# Substitutions in a helical minibinder against cytochrome C

The site on cytochrome C from Pseudomonadota posed a problem of mixed chemistry. Its helices and an adjoining loop presented aromatic and aliphatic side chains among acidic and basic ones, so a binder had to cover nonpolar surface while leaving nearby charges paired or solvated.

Target sequence: MKTTNIKRLAACSAAAAVGAAFFMATATQPVHAAAEPIGPKLTPRLKQMLSEEMLSVKQSAKMILDGLLAGDHSMVATQAQQIHDSFILERSLTEQDKKDLMKAASPEFLKLDGEFHQTAGKLAQAAQHKDYELQRFYYSRLVESCQSCHSQHATDRFPTFSGAQPEGHTH

Starting minibinder, 80 residues: NRKLTPEEIEDTRIMTSFQARMVASFQRQIKRDQDAIAASGGSDKEQDAADAARIVGNQGQIRTVKQEMKEGREAIAASL

This is the structural model for those sequences.
């Protein structure tokens, strides 16, 4: 008991010491200043494709959590790889769709999109190497990526990030 | 011939990275269409013709996007 506690305390202390060294620099990220939401800038066709992509990503993210909780590295790797390889124009990419997307999507949106997919790729690699700690780390980064994009580019669908109060909270 | 500003370089890198993912998506779409034609075995000539036309269209889009990516990389290199 005492030897096990000392080893656990030492591991926690080392992790806490590193975390504490950067605590003030890694304070809770504020909600970024909202850009104009991307949804209204999309054609009806592209908006539908984005909605379908977001539902697919949500499904995969839920399955990744199930895999993490069960120690199922294969599930985590497969579902994270699917997110990494996904693309909003996967099934209906036309020359006009490309032009319409490039007109609507700011460099900031494209950067967050790329970082999200890259994070999913790193999660898949962590699962392939059966590294539970890296899987937990990259899953948390994946969730952060969702929040970053939604708070900057989808405040029309997620108004709470912009500081709006749900109507049901006041009397 | 104009040198890109640091902001323009960053925007170009972001665009080139996105374009690489777009090319990968076009390649996967071509593969699916090729597999669909093979699986048909000639049983649906109208669908096979539509799939083949989409392959040709996507191959053209890949060439265009790859040329745009090359131009972006060259503009960055000329500005460093």
């Amino acid at each position: 008991m005492k030897t096990t506690n000392i080893k656990r305390l030492a591991a926690c202390s080392a992790a806490a010491a590193v975390g504490a060294a950067f605590f003030m620099a890694t304070a809770t990220q504020p909600v970024h200043a909202a850009a104009e939401p991307i949804g209204p800038k999309l054609t009806p066709r592209l908006k539908q494709m984005l909605s379908e992509e977001m539902l697919s990503v949500k499904q995969s993210a839920k399955m990744i959590l199930d895999g993490l909780l069960a120690g199922d590295h294969s599930m985590v790797a497969t579902q994270a790889q699917q997110i990494h390889d996904s693309f909003i124009l996967e099934r209906s990419l036309t020359e006009q769709d490309k032009k319409d997307l490039m007109k609507a999507a700011s460099p900031e949106f494209l950067k967050l999109d790329g970082e999200f997919h890259q994070t999913a790729g790193k999660l898949a690699q962590a699962a392939q190497h059966k590294d539970y700690e890296l899987q937990r780390f990259y899953y948390s980064r994946l969730v952060e990526s969702c929040q970053s994009c939604h708070s900057q580019h989808a405040t029309d669908r997620f108004p709470t990030f912009s500081g709006a109060q749900p109507e049901g909270h006041t009397h | 011939n104009r040198k890109l500003t640091p902001e323009e370089i960053e925007d170009t890198r972001i665009m080139t990275s996105f374009q690489a993912r777009m090319v990968a998506s076009f390649q996967r779409q071509i593969k699916r269409d090729q597999d669909a034609i093979a699986a048909s075995g000639g049983s649906d000539k109208e669908q096979d013709a539509a799939d083949a036309a989409r392959i040709v269209g996507n191959q053209g889009q890949i060439r265009t996007v790859k040329q745009e990516m090359k131009e972006g990389r060259e503009a960055i290199a000329a500005s460093l």

All structures and outcomes were computed predictions, and none came from an experiment.

In the starting model, binder helix 1 supplied most of the interface. Its I14, M15, F18, M22 and F26 lay across a nonpolar patch formed by target F87, L93, L101, M102, P107 and L110, while its arginines paired with target carboxylates. Helix 2 reached target E95 through binder Q61. Each candidate was derived from, and compared with, the best design at that point, termed the incumbent.

## Helix 1 opposite target F87 and E90

The first candidate carried R21W, and predicted affinity decreased sharply. Binder R21 had formed a salt bridge with target D113, hydrogen-bonded to H117, and rested against F87 and H117. The variant could not be placed with confidence. Tryptophan is rigid and uncharged, so loss of the ion pair and poor accommodation of the ring were both plausible causes.

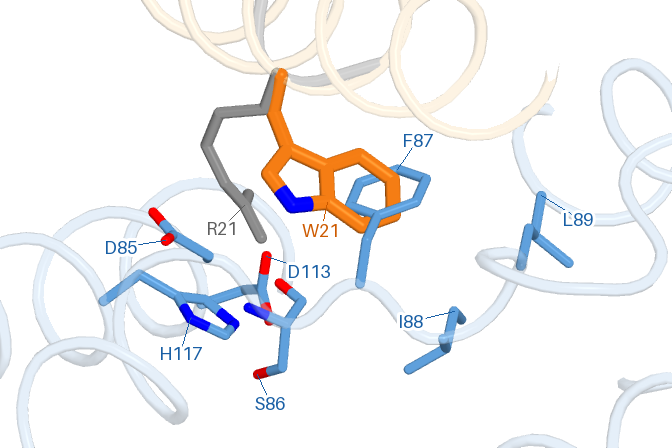
R21W overlaid on the incumbent's pose near target F87, D113 and H117, with the old side chain gray, the new one orange and target residues blue. Dashes in these pictures mark polar contacts in a single prediction; only those that persist from model to model count as bonds in the text.

S25R gave a far poorer predicted binder. The small binder serine had sat against target F87 and hydrogen-bonded to E90. No reliable binding geometry emerged for the variant, which suggested that arginine was too large for this space despite the neighbouring negative charge.

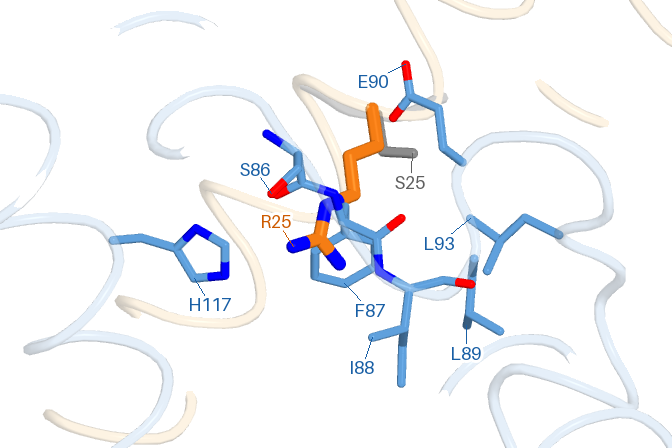
S25R overlaid on the incumbent's pose near target F87, E90 and L93.

F18I, R32Y and Q61R were introduced together, and the modelled interaction became much weaker. Binder F18 had contacted target F87, L101, M102 and L110, binder R32 had paired with target E90, and binder Q61 had hydrogen-bonded to the backbone of target E95. The new complex was too uncertain to interpret. Reduced nonpolar coverage or a lost salt bridge may have contributed, but no single substitution could be blamed.

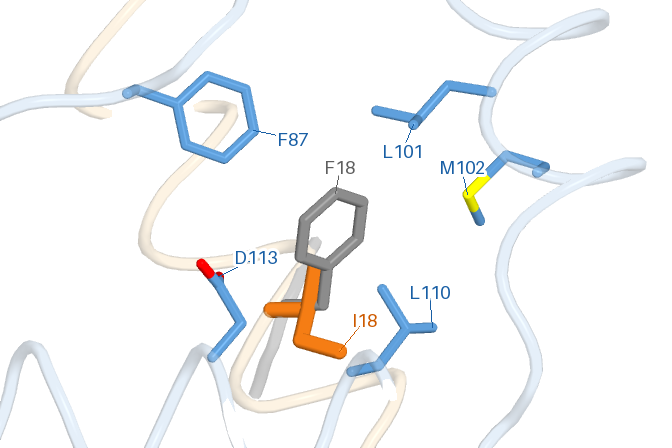
F18I overlaid on the incumbent's pose among target F87, L101, M102 and L110.

The combination of M15L, R28G and Q29W was predicted to be severely damaging. Binder M15 had lain against target M102 and L110. Binder R28 had engaged the target's D85 backbone and E90 carboxylate, and binder Q29 the E90 backbone. The variant had no dependable docked arrangement. Glycine may have destabilized the helix and tryptophan may have crowded the target loop, although these effects were not separated.

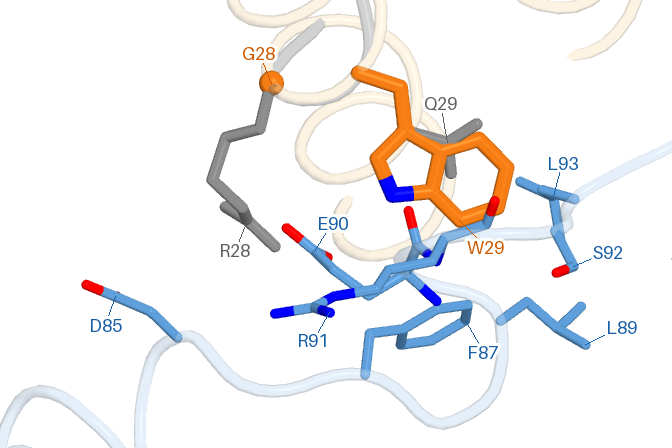
Q29W and R28G overlaid on the incumbent's pose beside target D85, E90 and R91.

With R28K alone, predicted affinity decreased. Lysine retained the positive charge but lacked the guanidinium group with which binder R28 had reached target D85 and E90. Because the variant's placement was uncertain, the contacts did not establish a cause. The starting design remained the incumbent.

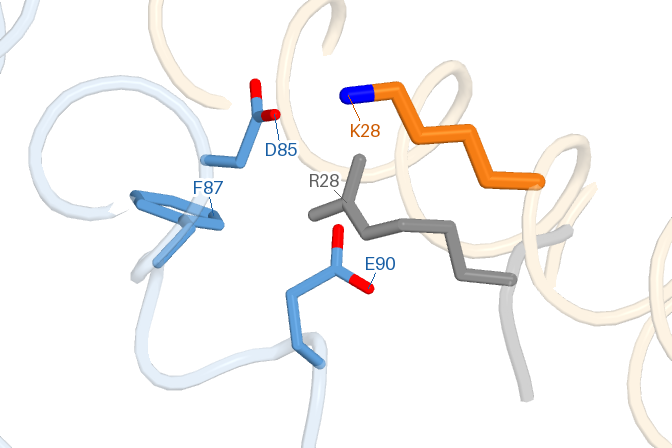
R28K with target D85, F87 and E90.

## Helix 1 opposite target M102 and E108

E7K had a positive predicted effect, and this candidate became the incumbent. Binder E7 had made no persistent target contact, whereas K7 formed a salt bridge with target E108. Reversing the charge probably helped by adding an attractive pair at the edge of the interface.

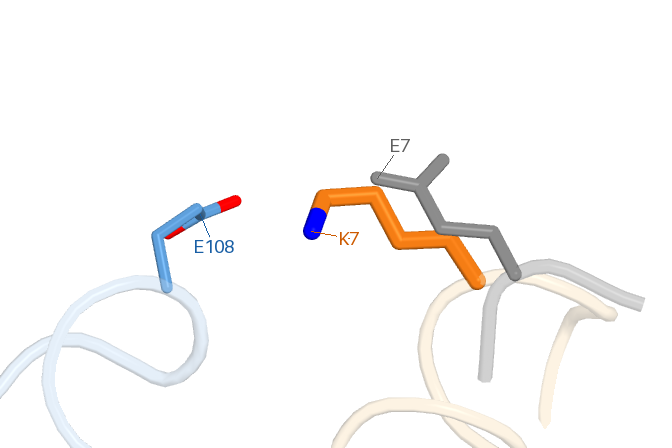
E7K with target E108.

The next candidate added M15I and was a better predicted binder, so the substitution was retained alongside E7K. Methionine had packed against target M102 and L110, which isoleucine only grazed. The contacts therefore did not explain the gain, although a shorter, less flexible side chain may have been easier to accommodate.

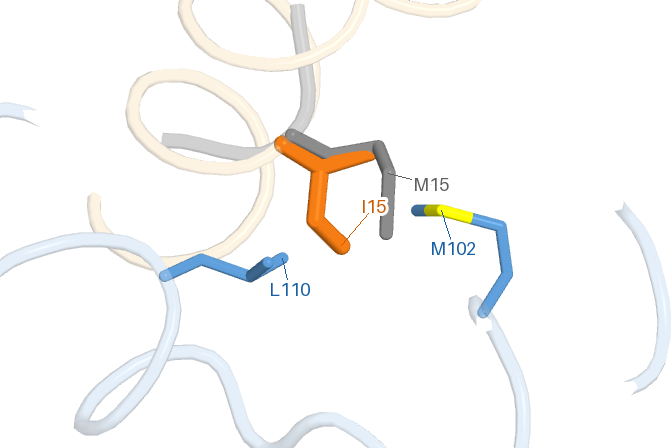
M15I with target M102 and L110.

## Helix 2 opposite target E95 and K98

When Q61L, V65T and I76V were combined, the modelled interaction became stronger, and all three were carried forward. In the incumbent, binder Q61 had touched target E95 and hydrogen-bonded to the L93 backbone; leucine instead nestled against both residues. Binder V65 had leaned on target K98, and the similarly sized threonine formed a hydrogen bond to it. Position 76 made no lasting target contact with either side chain.

The unchanged binder T64 also gained packing against target E95 and hydrogen bonds to E95 and K98. Helix 2 thus appeared to sit more favorably on the target, but the benefit could be assigned only to the set.

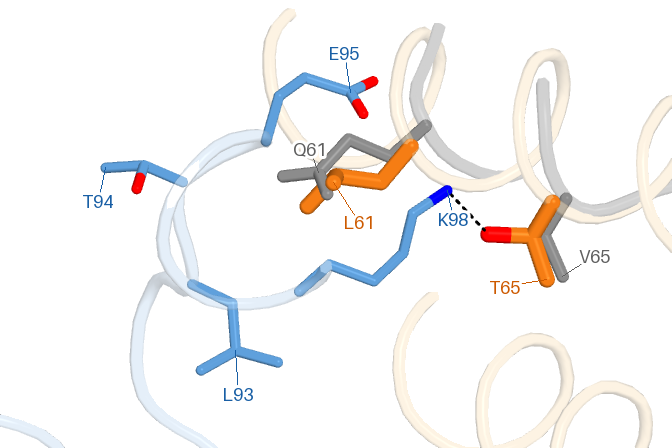
Q61L and V65T with target L93, E95 and K98.

The predicted effect of T65K was strongly negative. It removed the hydroxyl that had hydrogen-bonded to target K98, and no trustworthy model of the complex resulted. Both valine and threonine had fitted here, so the likely difficulty was a long, positively charged side chain beside the target lysine.

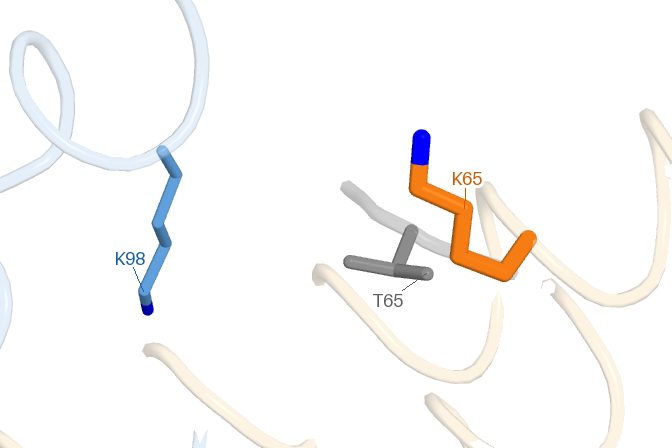
T65K with target K98.

## The flanks of the interface and the outer surface

R28A was predicted to be tolerated but offered no advantage, and the incumbent was kept. Alanine gave up the arginine's contacts with target D85 and E90, and binder R32 also lost its salt bridge to E90. These interactions were apparently dispensable in this background. The contrast with R28K could have reflected the side chain or the substitutions acquired in between.

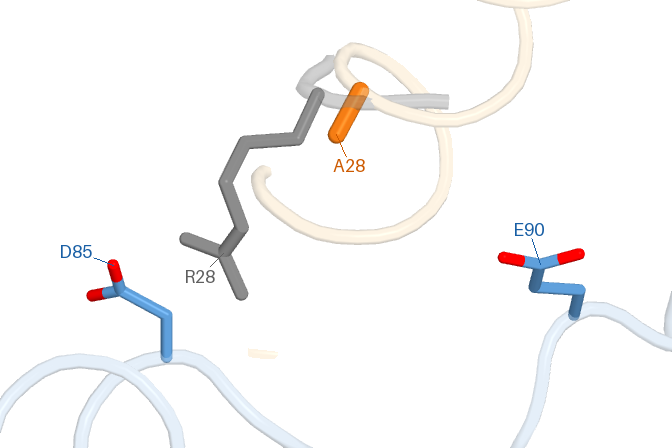
R28A with target D85 and E90.

For the candidate carrying D11G, I14Q and T64K, predicted affinity decreased greatly. Binder D11 had rested on target P107, close to the like charge of E108, whereas glycine scarcely reached P107. Binder I14 had covered target P107, L110 and K111, of which glutamine retained only K111. Binder K64 formed a salt bridge with target E95 in place of threonine's hydrogen bonds to E95 and K98.

Elsewhere, binder T65 gained packing against target K98, but binder K7 lost its pairing with target E108 and binder R21 lost contact with target H117. The pattern suggested a loosening of helix 1, without isolating the substitution responsible.

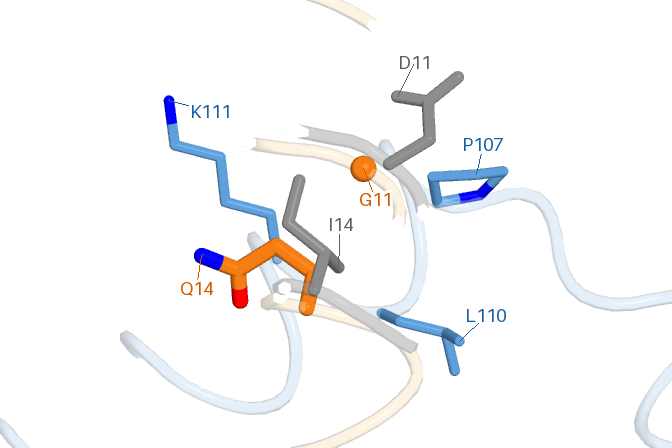
I14Q and D11G with target P107, L110 and K111.

E46A left the modelled interaction essentially unchanged and was not adopted. Neither glutamate nor alanine at this helix 2 position engaged the target consistently, in keeping with the neutral result.

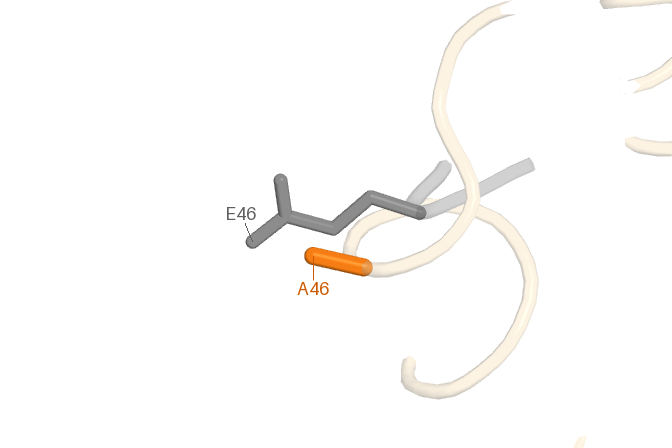
E46A, with no target residue near enough to be drawn.

Q29H produced a comparable predicted binder, and the incumbent stood. By this stage binder Q29 simply lay against target E90. Histidine preserved that contact and added a hydrogen bond to it, whose value may have been offset by the cost of desolvating the polar groups.

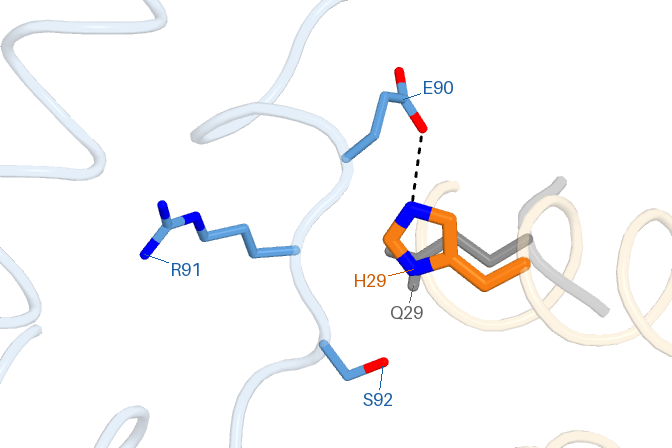
Q29H with target E90, R91 and S92.

The predicted effect of G60H was neutral, so glycine was kept. Both residues only brushed target E95, suggesting that the added ring found room without making a useful interaction.

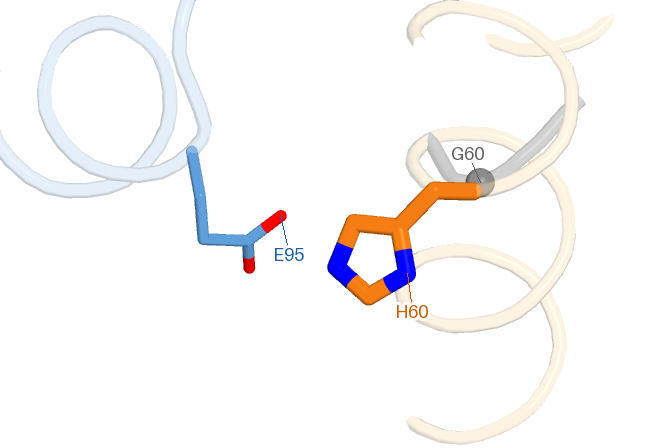
G60H with target E95.

## The nonpolar centre

With F18Y, predicted affinity stayed about level, and the incumbent was retained. Tyrosine contacted target F87, L101, M102 and L110, just as phenylalanine had. The shared aromatic ring probably preserved the packing, with no evident contribution from the hydroxyl.

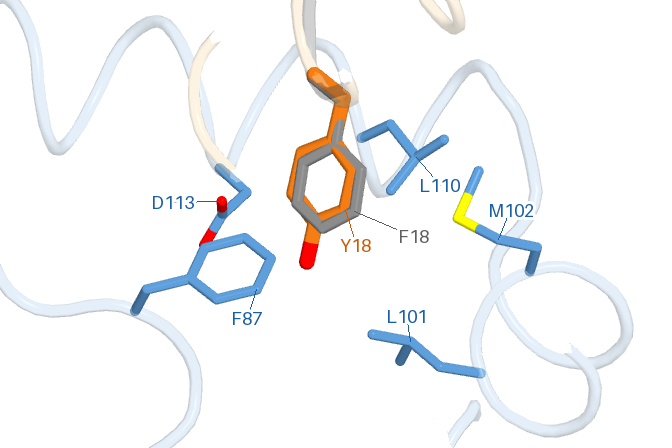
F18Y among target F87, L101, M102 and L110.

## The complete interface

The best design overall carried E7K, M15I, Q61L, V65T and I76V. It was a far better predicted binder than the starting design, and its interface was modelled with confidence.

Final sequence: NRKLTPKEIEDTRIITSFQARMVASFQRQIKRDQDAIAASGGSDKEQDAADAARIVGNQGLIRTTKQEMKEGREAVAASL

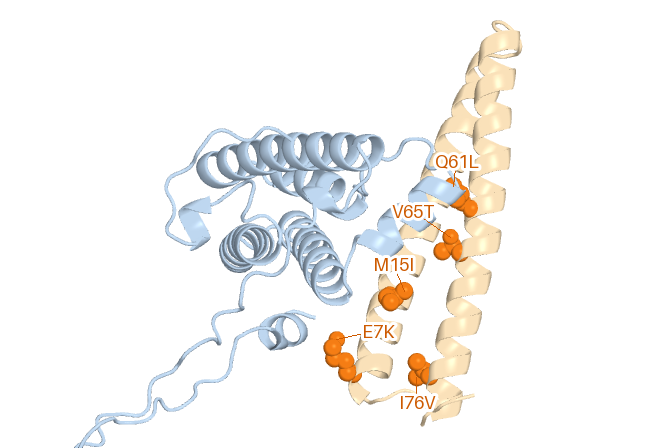
The final complex, with the target pale blue, the binder pale orange and side chains that differ from the start as orange spheres.

The predictions favored a binder with a nonpolar stripe along helix 1: I14 over target P107 and L110, phenylalanine or tyrosine at position 18 over the central patch, M22 against target F87, and F26 against target L93. Of these, only position 18 was varied alone. Beside the stripe, isoleucine was preferred to methionine at position 15. Arginine suited position 21, facing target D113 and H117, and a small serine suited position 25.

Around this core, the predictions favored lysine at binder position 7, opposite target E108. On helix 2, the preferred arrangement placed L61 against target L93 and E95, with the compact, hydroxyl-bearing T64 and T65 addressing the target's E95 and K98 region. The final model also paired binder E10 with target K111 and binder E68 with target K98, although neither pair was tested. The substitutions tried at binder positions 28, 29, 46 and 60 mattered little in the final background.

The clearest things to avoid, according to the predictions, were tryptophan in place of binder R21, a long arginine at position 25, and lysine at position 65 beside target K98. Lysine at position 28 was also unfavorable in the starting background.